Engineer: A loop tyrosine stands out at this site on the target, a bacterial phytanoyl-CoA dioxygenase family protein. The binder is a 63-residue minibinder.

Target sequence: MLSATEIESFRDQGFLVKRATFDADEIARLREGFTYIESLVEEGGIDPQYLSGKDREVHIHIQPQAGAADASVRCLRKVQWPSMIHPAFEQLRTSPKFAALLEPLIGTTLKQYINQINFKMPGGQIEFPWHQDIRPIPAFRAQVDNYVQTIIVVDEATVANGCLYVVPESHKLGNLKVKRYAERQIEDHVDVSRAVALEAAPGDVVMFTSYTVHGSKPNTTDAPRRSYINGFVRASSCDVGKWAFLEGKAVPITSDHDYHTIRRSGKRPISMPPKL

Starting binder: GLYDKSPERVKEIIQGRRADQLVSFLIKLEDNAYHLPQYRSQTLELIEATEALIKEKLEEMKK

What are the outcomes based on?

Analyst: Structures and outcomes alike are computed rather than measured, with each effect judged by comparing predicted interfaces. Each step is set against the running best, initially the starting binder.

Engineer: What does Q38L do in the binder's loop?

Analyst: Q38 has no consistent contact with the target. With leucine, predicted affinity is far lower, and the binder has no reliable placement. The contacts don't explain why.

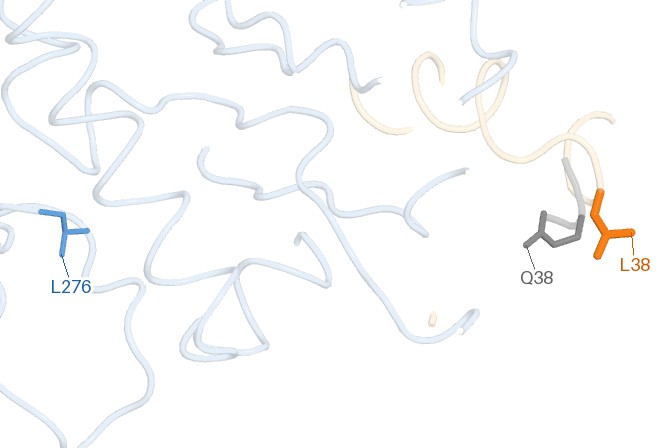
Q38L near target L276, with the old side chain gray, the new one orange and target residues blue. In every panel, a dashed line is a polar contact in that particular model; the discussion ignores those that don't recur across predictions.

Engineer: And S24V, in helix 2?

Analyst: S24 rests against target E57 and hydrogen bonds to target W81 and, through backbone, Q80. Predicted affinity decreases sharply, leaving the bound arrangement uncertain. Valine lacks the hydroxyl and probably crowds this polar spot.

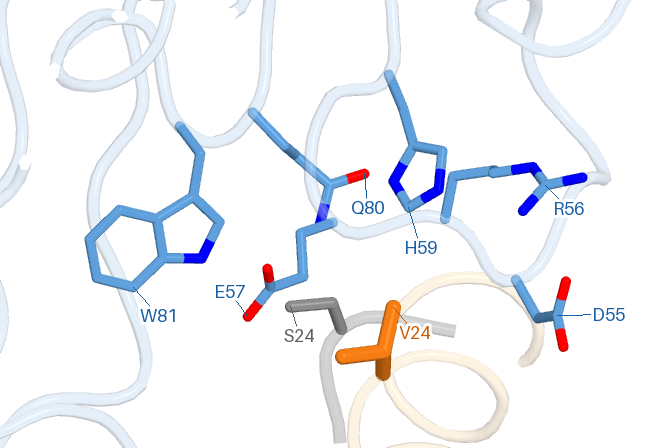
S24V with target E57, Q80 and W81.

Engineer: Farther along that helix, what about A33N?

Analyst: A33 lies against that loop tyrosine, target Y181. The change gives much lower predicted affinity and no dependable complex. Asparagine may suit both the helix and the aromatic ring poorly.

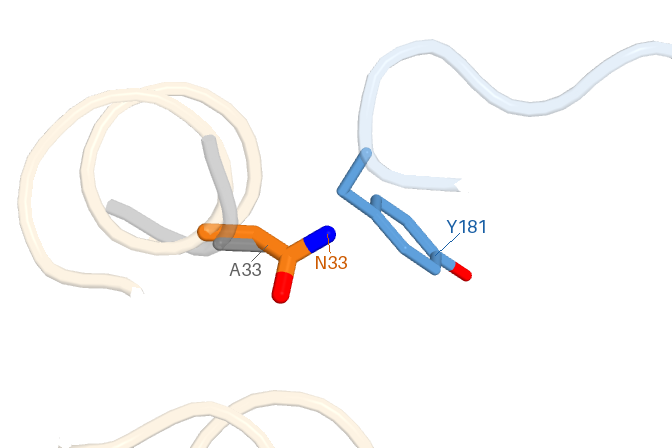
A33N, laid onto the earlier design's pose, beside target Y181.

Engineer: How does E30S fare?

Analyst: E30, in helix 2, forms a salt bridge with target R135. Predicted affinity decreases greatly, and the binder's position becomes unclear. Losing the negative charge beside that arginine is the likely cause.

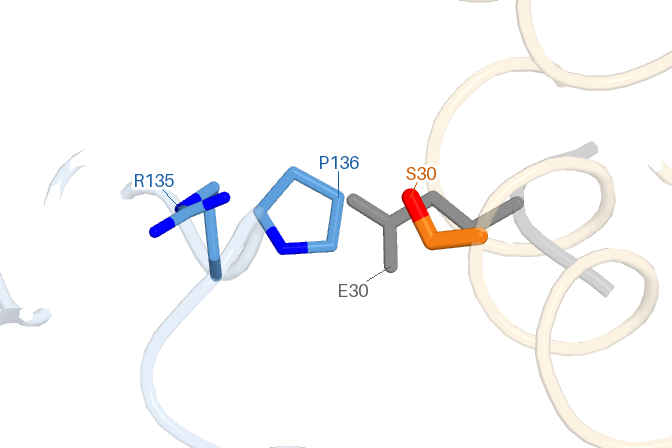
E30S with target R135 and P136.

Engineer: Back in the binder's loop, what happens with Y39W?

Analyst: Y39 makes no lasting target contact. Predicted affinity is far lower with tryptophan, and no convincing placement emerges. The larger ring might disturb the loop, but the contacts offer no explanation.

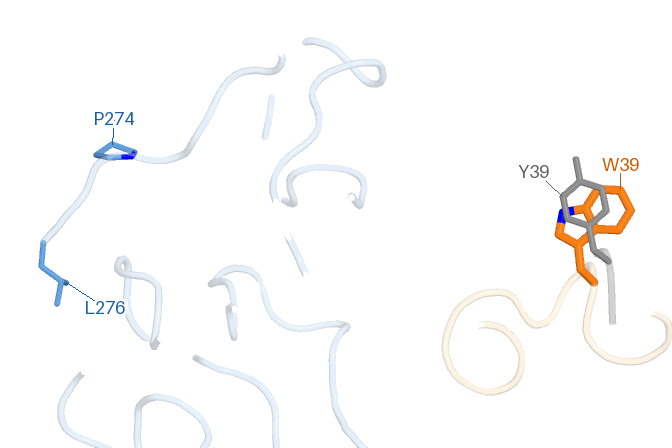
Y39W with target P274 and L276.

Engineer: What about E51V, in helix 3?

Analyst: E51 has no regular partner on the target in the starting binder. Valine brings a large decrease in predicted affinity, with no trustworthy bound structure to show why.

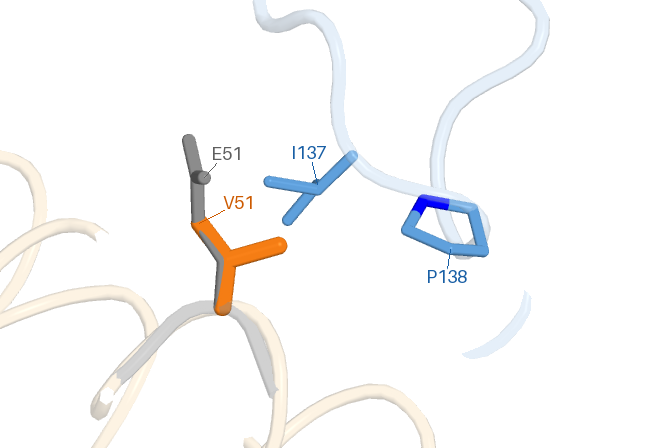
E51V, laid onto the earlier design's pose, with target I137 and P138.

Engineer: What does H35E do?

Analyst: H35, in helix 2, leans on target R77 and hydrogen bonds to it. Predicted affinity is much lower, and the docking is uncertain. An acid might seem suited to arginine, but the histidine ring's fit may matter more, or the new charge may repel binder D31.

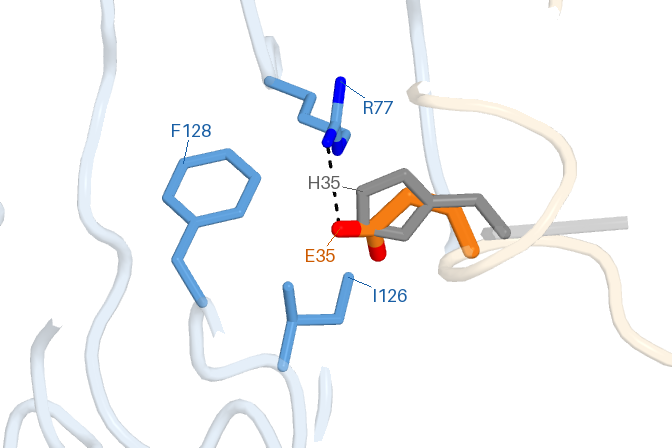
H35E with target R77, I126 and F128.

Engineer: And R40I?

Analyst: R40, in helix 3, only grazes target Y181. Predicted affinity decreases steeply, and the binder lacks a clear position. So faint a contact hardly accounts for that.

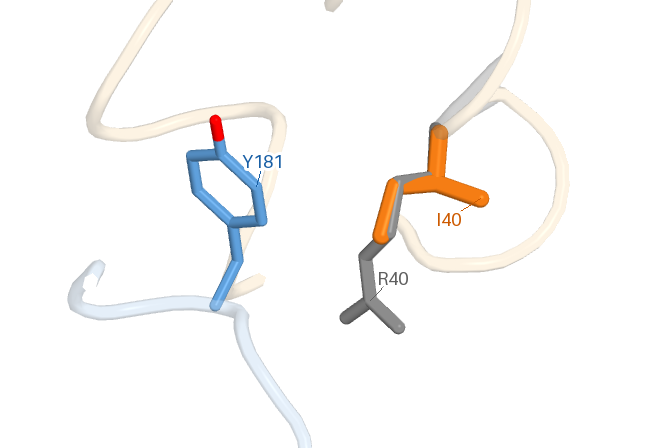
R40I, laid onto the earlier design's pose, near target Y181.

Engineer: Toward the other end of helix 3, how does L58A compare?

Analyst: L58 sits against target A139 and D239. With alanine, predicted affinity is far lower. A58 touches target P138 instead, while binder K62 gains a salt bridge to target D239 but nears the like-charged target R141, and binder R18 leaves the vicinity of target K242. Alanine is probably too short to cover the surface that leucine does.

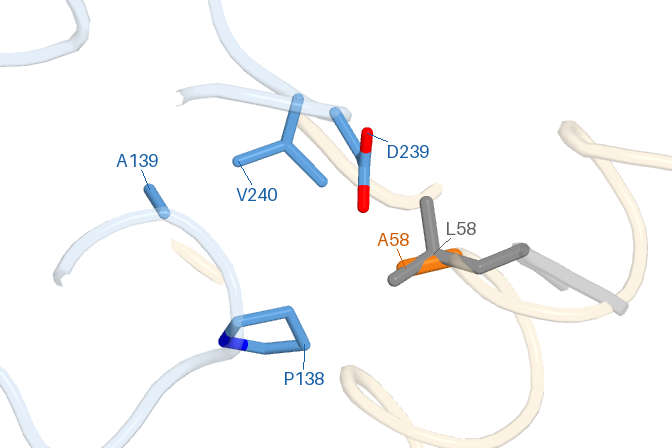
L58A with target P138, A139, D239 and V240.

Engineer: Returning to binder position 51, what about E51L?

Analyst: This again replaces a glutamate with no consistent target contact. Predicted affinity decreases heavily, with no reliable complex. Leucine favors helices more than valine does, so their shared result may reflect the lost charge.

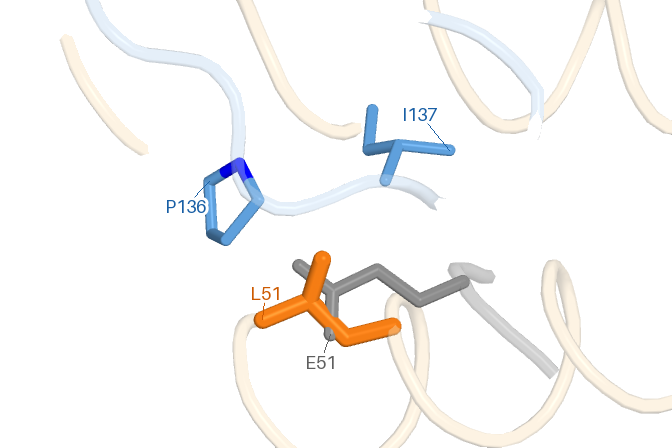
E51L with target P136 and I137.

Engineer: What follows from Y34S?

Analyst: Y34, in helix 2, lies on target P129. Predicted affinity is much lower, and the placement is doubtful. Aromatic rings fit well against proline, and serine presumably cannot replace that surface. The starting binder is still the running best.

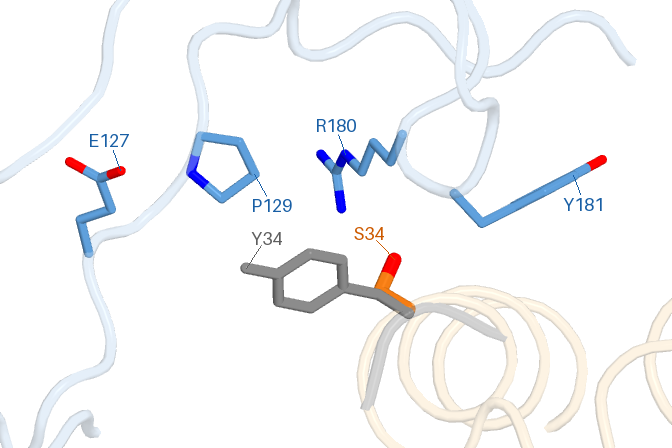
Y34S, laid onto the earlier design's pose, with target P129 and Y181.

Engineer: What about D20N?

Analyst: D20, in helix 2, sits near another negative charge, target E57. Predicted affinity increases, and this becomes the running best. N20 touches target G241 and hydrogen bonds to its backbone. Binder E30 and I54 gain contacts with target P136 and P138 respectively, while binder R18 loses both its salt bridge to target E57 and its proximity to target K242. The amide probably helps by removing repulsion and supplying a hydrogen bond donor.

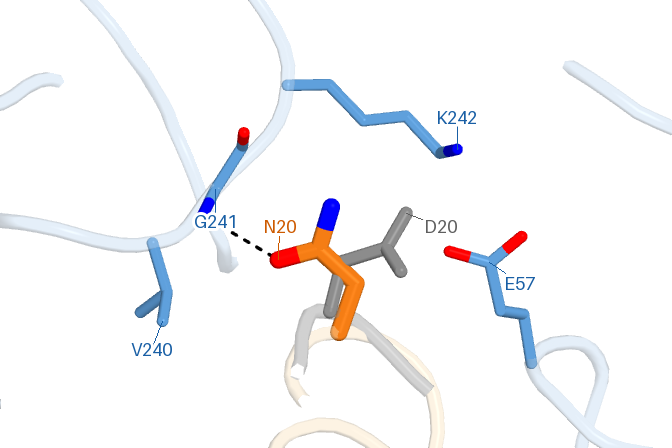
D20N with target E57, G241 and K242.

Engineer: With N20 carried forward, what does K55V do?

Analyst: K55, in helix 3, rests on target P138. Predicted affinity is higher with valine, so the change joins the running best. V55 meets target I137. Binder V23 and L26 shift from target I137 to F140, binder E30 settles against target R135, and binder F25 leaves target G53. A compact nonpolar side chain likely suits this hydrophobic patch, though the shifts around it may contribute.

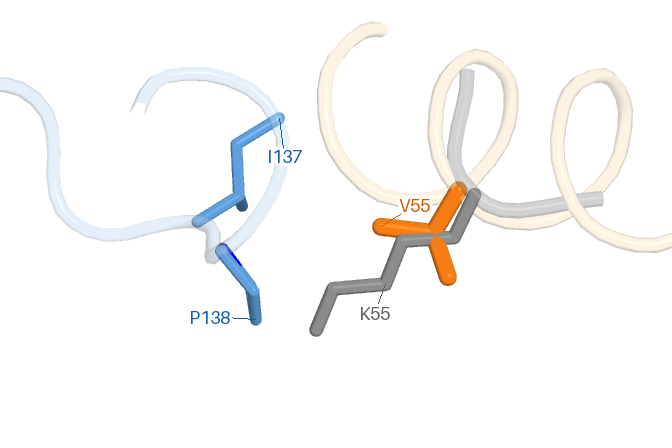
K55V with target I137 and P138.

Engineer: On that design, how does Q21E fare?

Analyst: Q21, in helix 2, now lies against target R56. Predicted affinity is about the same, so the change is not kept. E21 retains the contact and adds a salt bridge to that arginine, whose benefit may be offset by the cost of drawing charges out of water.

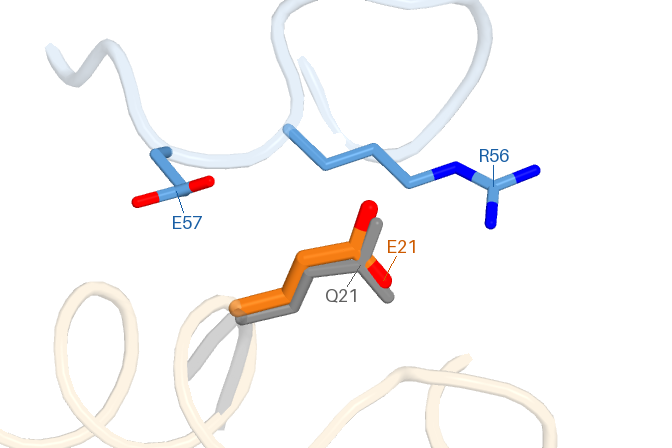
Q21E with target R56 and E57.

Engineer: And K28F, in the same helix?

Analyst: K28 touches target H59 and H61. There is little change in predicted affinity, and lysine stays. F28 keeps those partners, reaches target G53 and makes a backbone hydrogen bond with target Q80. The ring and the lysine's carbon chain may offer similarly useful packing.

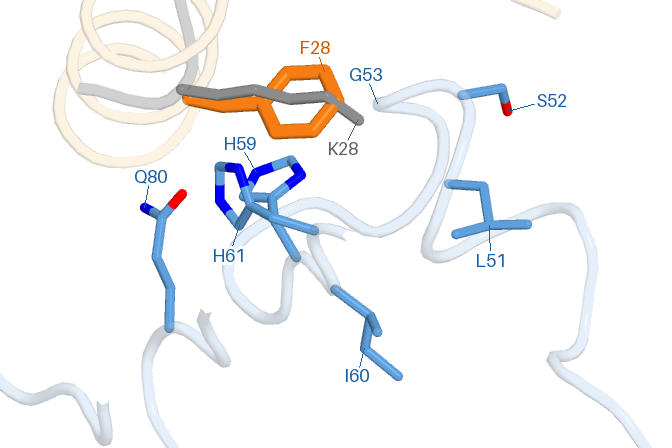
K28F with target G53, H59, H61 and Q80.

Engineer: What happens with E30D?

Analyst: In the running best, E30 lies against target R135 and Y181 and forms salt bridges with target R135 and R180. Predicted affinity holds about level, so glutamate stays. D30 keeps the salt bridges without the packing. Binder V23 and L26 return from target F140 to I137, binder E51 loses contact with that isoleucine, and binder V55 gains target P138. Taken with E30S, this suggests that charge matters more here than length.

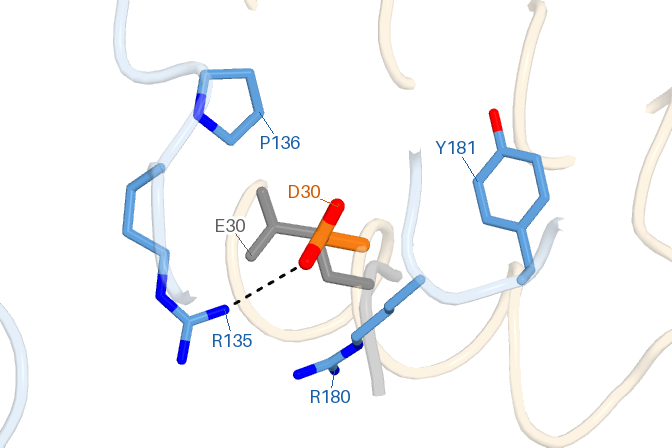
E30D with target R135, R180 and Y181.

Engineer: Next door, what about D31T?

Analyst: D31 touches and hydrogen bonds to target H61, and forms salt bridges with target R77 and K78. Predicted affinity decreases sharply, and the change is dropped. No dependable placement remains, probably because neutral threonine cannot satisfy this basic cluster.

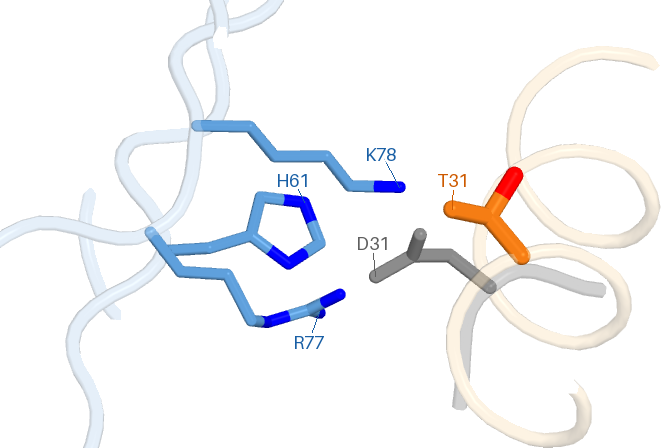
D31T with target H61, R77 and K78.

Engineer: How does A33M compare?

Analyst: A33 still rests on target Y181. Predicted affinity is essentially unchanged, so alanine stays. M33 touches the same ring. The trouble with asparagine may therefore be polarity or weak helix preference more than size, although A33N is a change to the starting binder, which limits the comparison.

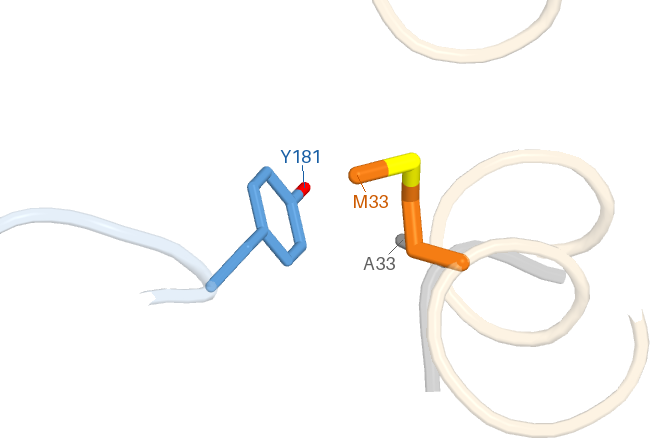
A33M beside target Y181.

Engineer: Which design is best overall?

Analyst: It is D20N/K55V, with far higher predicted affinity than the start and a confidently modelled interface.

Final binder: GLYDKSPERVKEIIQGRRANQLVSFLIKLEDNAYHLPQYRSQTLELIEATEALIVEKLEEMKK

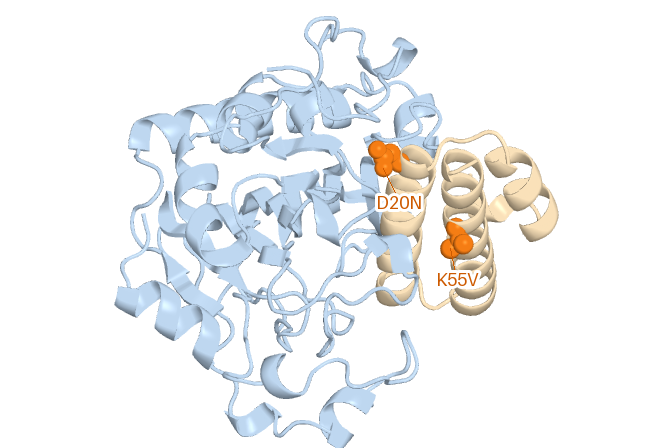
The whole final complex, with the target pale blue, the binder pale orange and the D20N/K55V side chains as orange spheres.

Engineer: So what does this target want from a binder?

Analyst: The predictions favor a helix 2 that matches the target's charges. That means an acid of either length at binder position 30 for target R135 and R180, aspartate at 31 for target H61, R77 and K78, and a neutral amide at 20 for the backbone of target G241. They also favor a small hydroxyl at binder position 24, alanine or methionine at 33 against target Y181, tyrosine at 34 on target P129, and histidine at 35 on target R77.

Nonpolar contacts complete the modelled interface. Binder V23, L26 and I27 cover target Y113, I114 and F140, while in helix 3 the predictions favor valine at 55 on target I137 and leucine at 58 on target A139 and V240. Binder position 21 tolerates glutamate, and 28 tolerates phenylalanine.

They disfavor an acid at binder position 20 or 35, losing the acid at 30 or 31, valine at 24, asparagine at 33, and shrinking 34 or 58. They also favor keeping binder Q38, Y39, R40 and E51 over the hydrophobic replacements tried, even though those residues make little or no target contact in the starting model.